Design review of a minibinder against a Flavobacterium DMP19 domain protein

The binder covered a mostly helical surface of the DNA mimic protein DMP19 C-terminal domain-containing protein from Flavobacterium, where a hydrophobic patch lay among amide, serine and charged side chains. Every structure and effect on binding here came from computational prediction, not measurement.

Target sequence: MSEIEKALLIKDETESILKIQEILWKKTELFDDFENLNEAEQTFLYVEILEAEINNGGFDQFFFNSSGDYATETLEALKRIGATKTAKLVEEAYSYFPENPIPKNNEKRREILENIDEQTSEKWTQLEDKFYLYEENIGSLVLDYVRKNINDFK

Starting binder: LMRFQFLFAQAMSTPDPAARERYKEQAGEVAKGLTPEDIEEFYAYLRRVAVKNANPAVALEMIEKGVLPTDIAEELFDLLVERYPEEVAERLR

Predicted starting complex, target first:
Amino acid sequence: MSEIEKALLIKDETESILKIQEILWKKTELFDDFENLNEAEQTFLYVEILEAEINNGGFDQFFFNSSGDYATETLEALKRIGATKTAKLVEEAYSYFPENPIPKNNEKRREILENIDEQTSEKWTQLEDKFYLYEENIGSLVLDYVRKNINDFK
Amino acid sequence: LMRFQFLFAQAMSTPDPAARERYKEQAGEVAKGLTPEDIEEFYAYLRRVAVKNANPAVALEMIEKGVLPTDIAEELFDLLVERYPEEVAERLR
Repeated sequence: MSEIEKALLIKDETESILKIQEILWKKTELFDDFENLNEAEQTFLYVEILEAEINNGGFDQFFFNSSGDYATETLEALKRIGATKTAKLVEEAYSYFPENPIPKNNEKRREILENIDEQTSEKWTQLEDKFYLYEENIGSLVLDYVRKNINDFK
Repeated sequence: LMRFQFLFAQAMSTPDPAARERYKEQAGEVAKGLTPEDIEEFYAYLRRVAVKNANPAVALEMIEKGVLPTDIAEELFDLLVERYPEEVAERLR
């Protein structure tokens, strides 16, 4: 039984996710760009990174940090796990970003963020408030995705 | 750096005390591998966004336990004094 399969047997969702993220992050430690992870494994981390960034500092933090390099991939990951309510919030947040597509270059995103207007910040705050309600259980959805795609998590 | 930022954000924001302790432990382990360049990048993060939804008690505990590199701990402490002066003062008593 793989370490991922063992982690899925943990009844506490938070503990299960904590174990899986630890396993996947260790695979990436030699590379900053998830090069050693397949699409399913990346999906898990993109979702977890988004959740952490939004909960800690909102969409501003997500765009400011390297997580923003993967903005497009992160939205796709949310759709892939079936987190449709969360994906709609994130897609709307992206629509307020002044440039489309959102730049993969971190320095360019930070320059844009320095000049972000107050209306955009207020829109992001409204979306963050909805995100914090957790009307959609992201943790359950990402764990179900791992179960359905277990052969990709070795 | 991304792993450390992830673990730090989770430690600061997760409501589950048991999960929070494990994220803090993992963040401390990963912090040992941060380069000077990583530390500079983390400073940019701290000064911009790190305390928006932060739990200052958790942050102070991380500083007190010595799990963070000294430079990061000092910068985080200065930010907490600026943003949460009463919580810091109460903790130091």

The binder's first helix laid Met2 and Phe6 around target Trp25. Its second helix met target Leu18 and Gln21, and its third crossed target Asp60, Gln61 and Phe64. Each mutant was made from and compared with the working design, the best sequence up to that point.

1. The predicted affinity of the M2L, Q5E, A44R mutant came out ahead of the start, making it the working design. Binder Gln5 had only grazed target Asn65, whereas Glu5 packed against it and hydrogen-bonded to target Ser66, whose hydroxyl and backbone amide suit a carboxylate. Binder Leu2 kept methionine's partners and added target Ile49, while binder Arg44 left target Phe64 and approached the like-charged Arg110. No substitution could be credited alone.

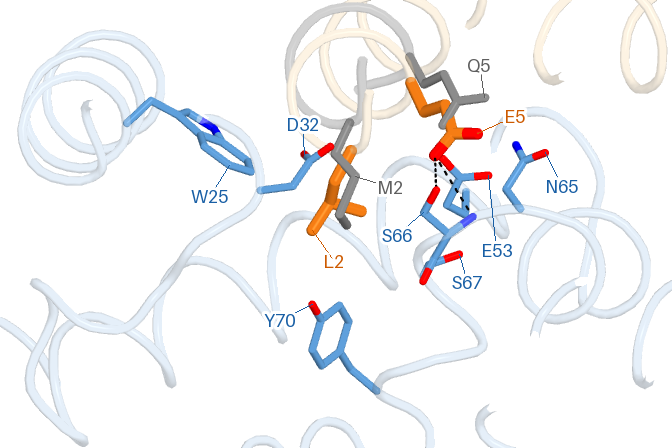
M2L and Q5E, with old side chains gray, new ones orange, and target residues including Trp25, Asn65 and Ser66 blue. These views use one predicted model apiece and draw its polar contacts as dashes; the text counts only contacts that most of the models share.

2. With E21A, Q26L and V49N in place, the binder was predicted to roughly match the working design, which was retained. Binder Leu26 exchanged glutamine's hydrogen bond to target Gln21 for packing against Glu22. Binder Asn49 only brushed target Gln61, and position 21 had no lasting contact before or after.

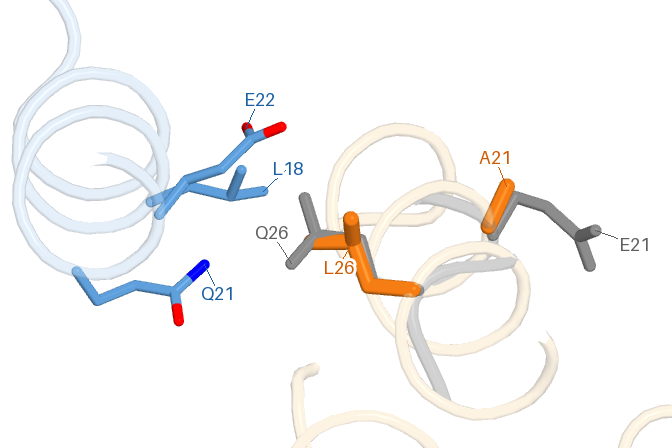
Q26L and E21A with target Leu18, Gln21 and Glu22.

3. The computed outcome of R3V with R44P was a large loss of binding. Binder Val3 still met target Trp25 and binder Pro44 reached target Phe64, but the binder's Leu2 and Phe6 came away from that tryptophan. Proline, lacking a backbone amide hydrogen, may have distorted the third helix.

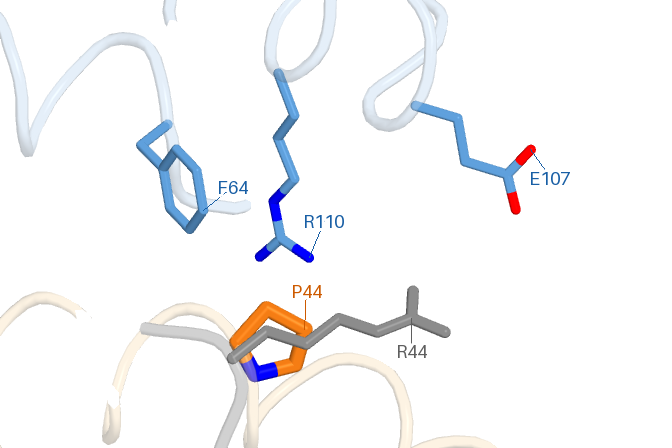
R44P with target Phe64, Glu107 and Arg110.

4. For E5T with R44H, the prediction was a loss of affinity. Binder His44 gained packing against target Phe64, but binder Thr5 lost glutamate's hold on target Asn65 and Ser66. Threonine was probably too short to reach them.

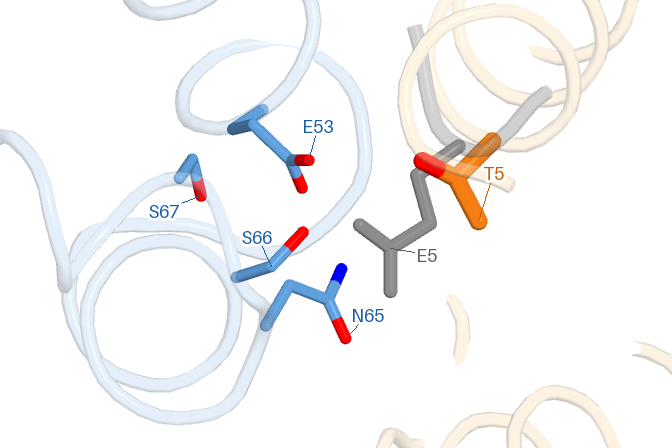
E5T with target Glu53, Asn65, Ser66 and Ser67.

5. The modelled affinity of the E5L, A9F, R22M mutant fell far behind the working design. The binder could not be placed reliably, leaving no new contacts to interpret. Phenylalanine may have been too large where binder Ala9 had fitted against target Ala52, Glu53 and Asn56, and the other substitutions removed the polar groups that had bound target Ser66 and Glu15.

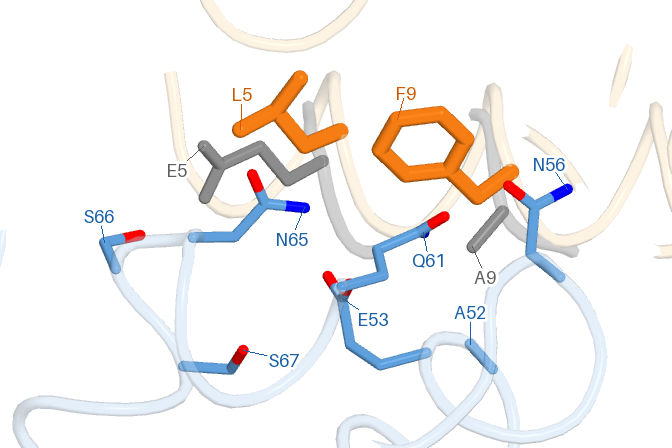
A9F and E5L with target Ala52, Asn56, Asn65 and Ser66.

6. Carrying F6W, L7Y and Y23L, the binder was expected to underperform the working design. Binder Trp6 reached target Leu18 and the backbone of Glu48 but left Ala52, and binder Tyr7 met target Trp25. Binder Leu23 lost most of tyrosine's contact with target Leu18 and Gln21. The bulkier first helix may have seated differently, since its Ser13 also lost packing.

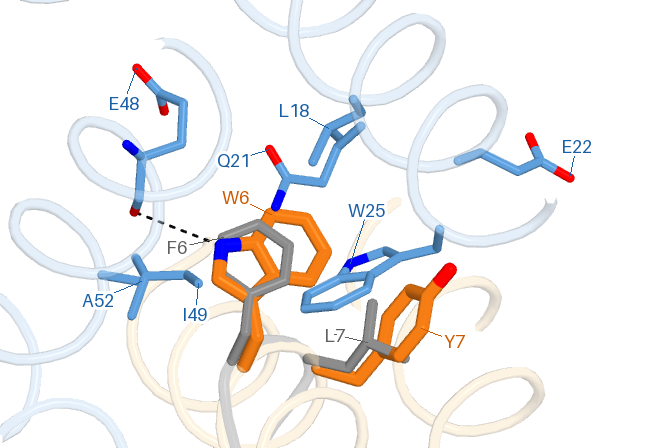
F6W and L7Y with target Leu18, Trp25, Glu48 and Ile49.

7. The predicted effect of R3L with F6S was weaker engagement. Binder Leu3 stayed against target Trp25, but binder Ser6 only skimmed the patch of target Trp25, Ile49 and Ala52 that phenylalanine had covered. Less buried hydrophobic surface was the likely cost.

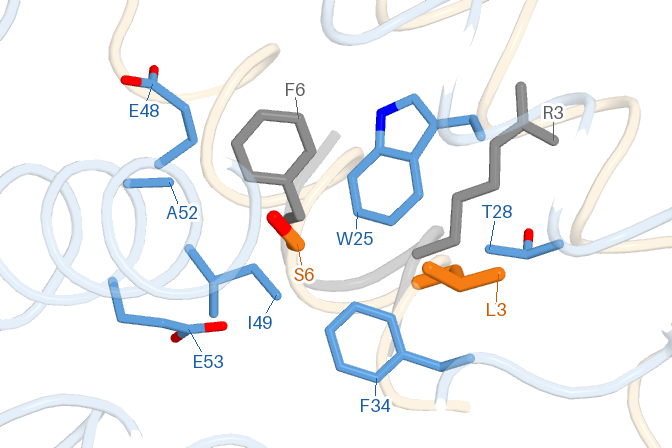
F6S and R3L with target Trp25, Ile49 and Ala52.

8. For F8V with R48P, the computed result was lower affinity. Binder Phe8 had little contact to lose. Binder Arg48, however, had formed a salt bridge with target Asp60 and lain against Phe64 and Leu113, and proline kept none of this. Binder Tyr45 also left target Gln61, suggesting a wider disturbance of the third helix.

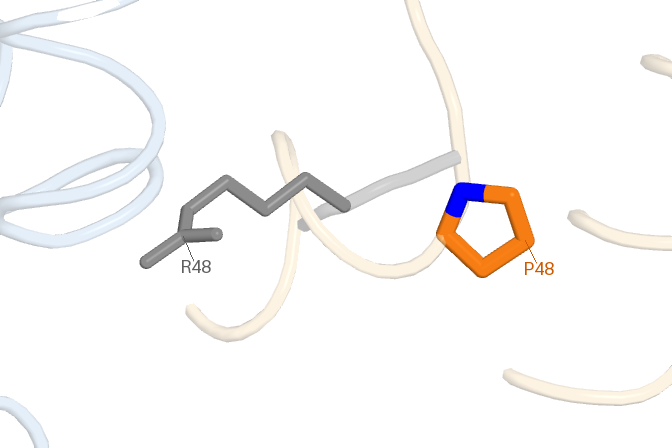
R48P, with the old binder laid onto the new pose.

9. The predicted affinity of the K24M, V49N mutant came out ahead, and it became the working design. Binder Asn49 hydrogen-bonded to target Asp60, where valine had made no stable contact, while position 24 stayed off the interface. An amide donor suits a carboxylate, so that bond plausibly helped. However, V49N had not formed it in mutant 2, and an indirect contribution from K24M remained possible.

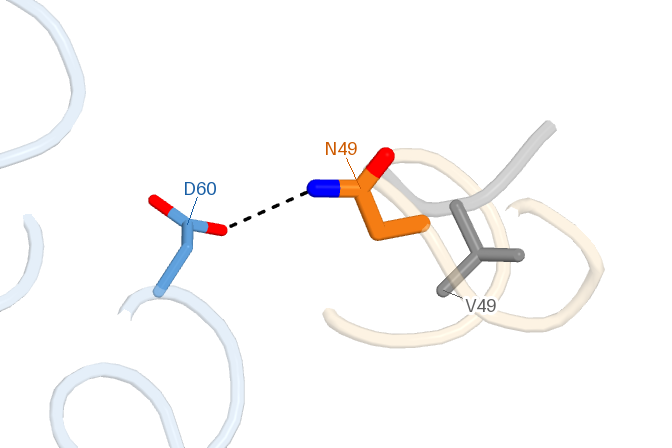
V49N with target Asp60.

10. With E5N and F6L in place, the binder was predicted to bind far more weakly than the new working design. Binder Asn5 lost the hydrogen bonding to target Ser66, and binder Leu6 kept target Gln21, Trp25 and Ile49 but not Glu48 or Ala52. Shrinking these neighbours together probably loosened the first helix.

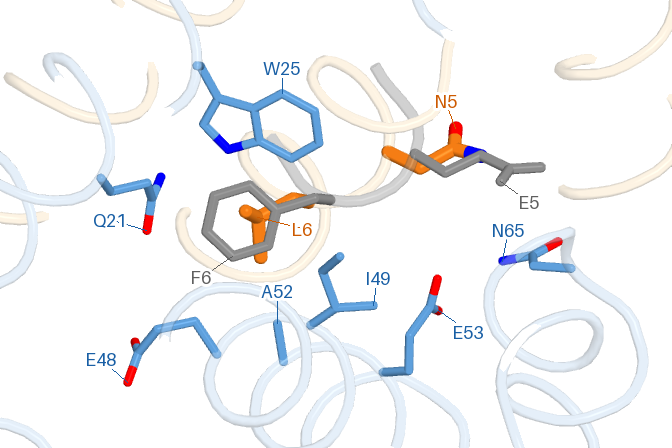
F6L and E5N with target Trp25, Ile49, Ala52 and Asn65.

11. The modelled outcome of G33K, E41D and Y45H was essentially unchanged binding, and the working design stood. Binder His45 preserved tyrosine's packing and hydrogen-bonded to target Asn65 instead of Asn56 and Gln61. Binder Asp41 made a salt bridge with target Arg110 in place of a backbone hydrogen bond, and binder Lys33 found no steady partner. The exchanges may have balanced.

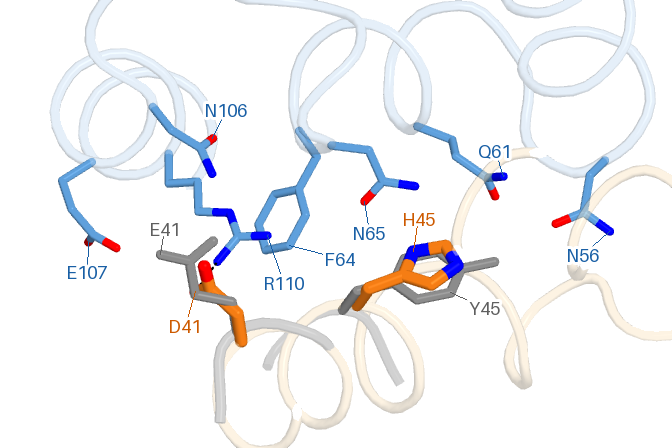
Y45H and E41D with target Gln61, Phe64, Asn65 and Arg110.

12. For A9L, Q10A and R44K, the prediction was reduced affinity. Binder Leu9 added target Glu53 and binder Lys44 gained target Phe64, but arginine's salt bridge to target Glu107 disappeared and binder Ala10 scarcely reached target Ala52. The binder's Glu5 and Ser13 also lost packing, perhaps because leucine wedged their helix outward.

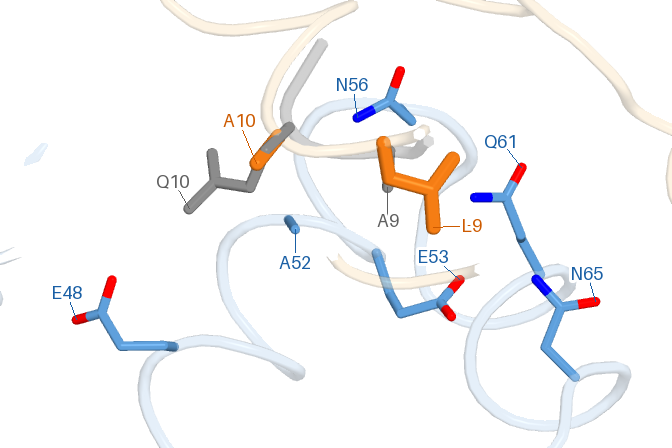
A9L and Q10A with target Ala52, Glu53 and Asn56.

13. The computed affinity of the R3Y, F6S, R44A mutant trailed the working design. Binder Tyr3 kept target Trp25, and binder Ala44 traded the salt bridge with target Glu107 for contact with Phe64. Binder Ser6 again left the hydrophobic patch largely uncovered, suggesting a cause shared with mutant 7.

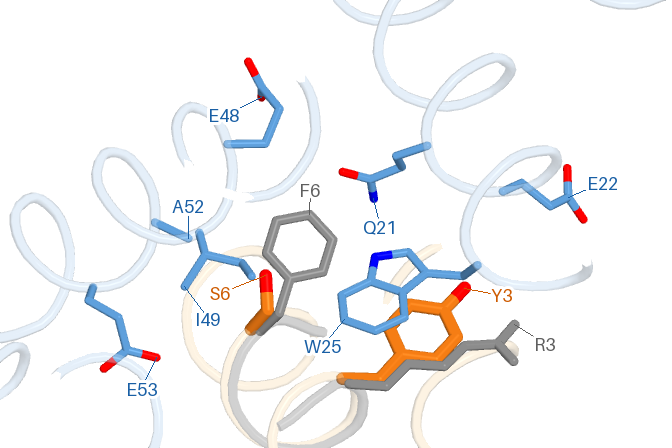
F6S and R3Y with target Trp25, Ile49 and Ala52.

14. With L1K and R22L, the binder was expected to bind much less well than the working design. Binder Lys1 kept the backbone hydrogen bond to target Asp32. Binder Leu22 stayed on target Leu18 but lost the salt bridge to target Glu22, and the binder's Glu5, Gln10 and Tyr23 each lost some packing. These changes did not fully explain so large a drop.

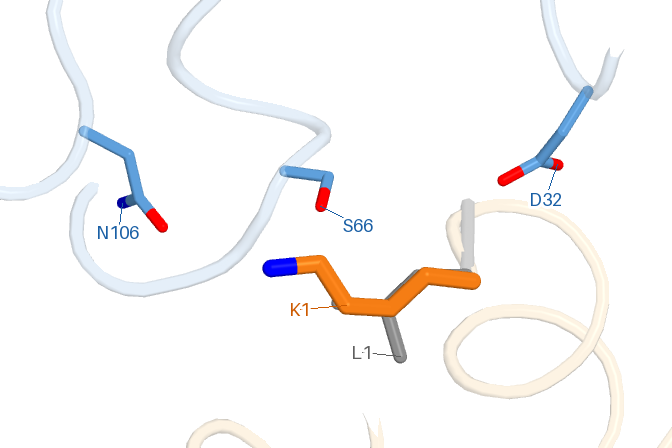
L1K with target Asp32, Ser66 and Asn106.

15. The predicted outcome of A19L with E41I was a loss of binding. Binder Leu19 settled against target Thr14, and binder Ile41 replaced a backbone hydrogen bond to target Arg110 with packing. The binder's Tyr23 and Gln26 both let go of target Gln21, so the larger leucine may have displaced the second helix.

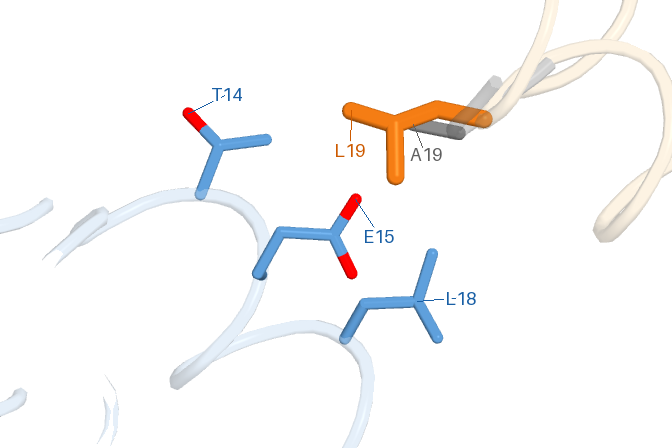
A19L with target Thr14, Glu15 and Leu18.

16. For E5Q with Q10M, the modelled result was a fall in affinity. Binder Met10 kept contact with target Ala52, while binder Gln5 held target Asn65 but lost Ser66. Since glutamine is about as long as glutamate, this suggested that the carboxylate itself mattered.

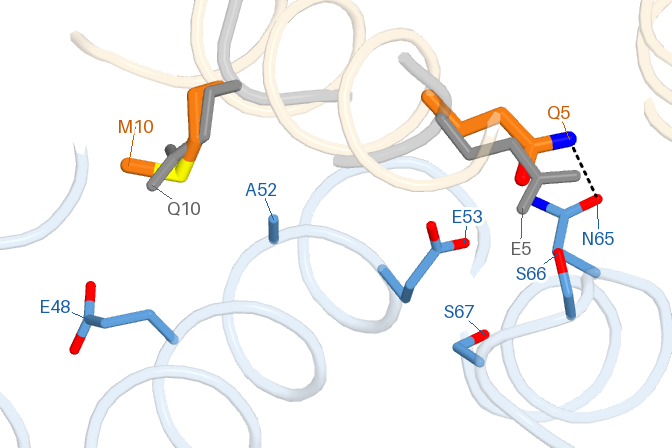
E5Q and Q10M with target Ala52, Asn65 and Ser66.

The best design overall was mutant 9, carrying M2L, Q5E, K24M, A44R and V49N. It was predicted to bind far better than the start, with a confidently modelled interface.

Final binder: LLRFEFLFAQAMSTPDPAARERYMEQAGEVAKGLTPEDIEEFYRYLRRNAVKNANPAVALEMIEKGVLPTDIAEELFDLLVERYPEEVAERLR

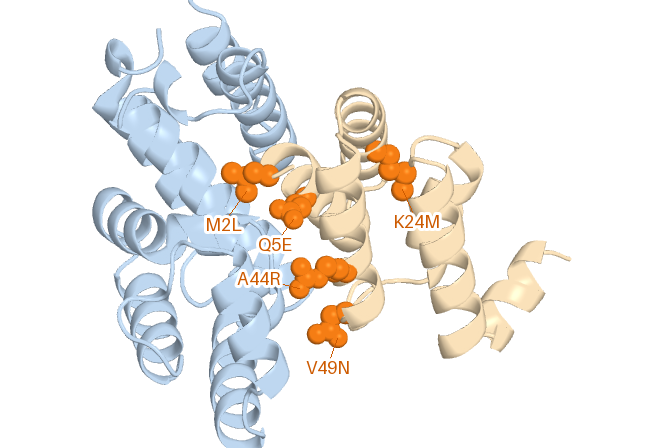
The final complex, with the target pale blue, the binder pale orange and side chains that differ from the start as orange spheres.

Because substitutions always came in groups, the preferences at single positions were inferences. On the binder's first helix, the predictions favored hydrophobic Leu2 and aromatic Phe6 against target Trp25 and Ile49, glutamate at position 5 for target Ser66, and a small residue at position 9 against target Ala52 and Asn56. On the second, they favored binder Arg22 pairing with target Glu22, and binder Tyr23 near target Leu18 and Gln21. Farther along, they favored binder Arg48 and Asn49 as charged and neutral donors to target Asp60, with a hydrogen-bonding ring, tyrosine or histidine, at position 45. Binder Arg44 paired with target Glu107, though its own value stayed uncertain. The predictions went against mutants that replaced binder Glu5 or Phe6, added bulk at positions 9 or 19, or put proline in the third helix.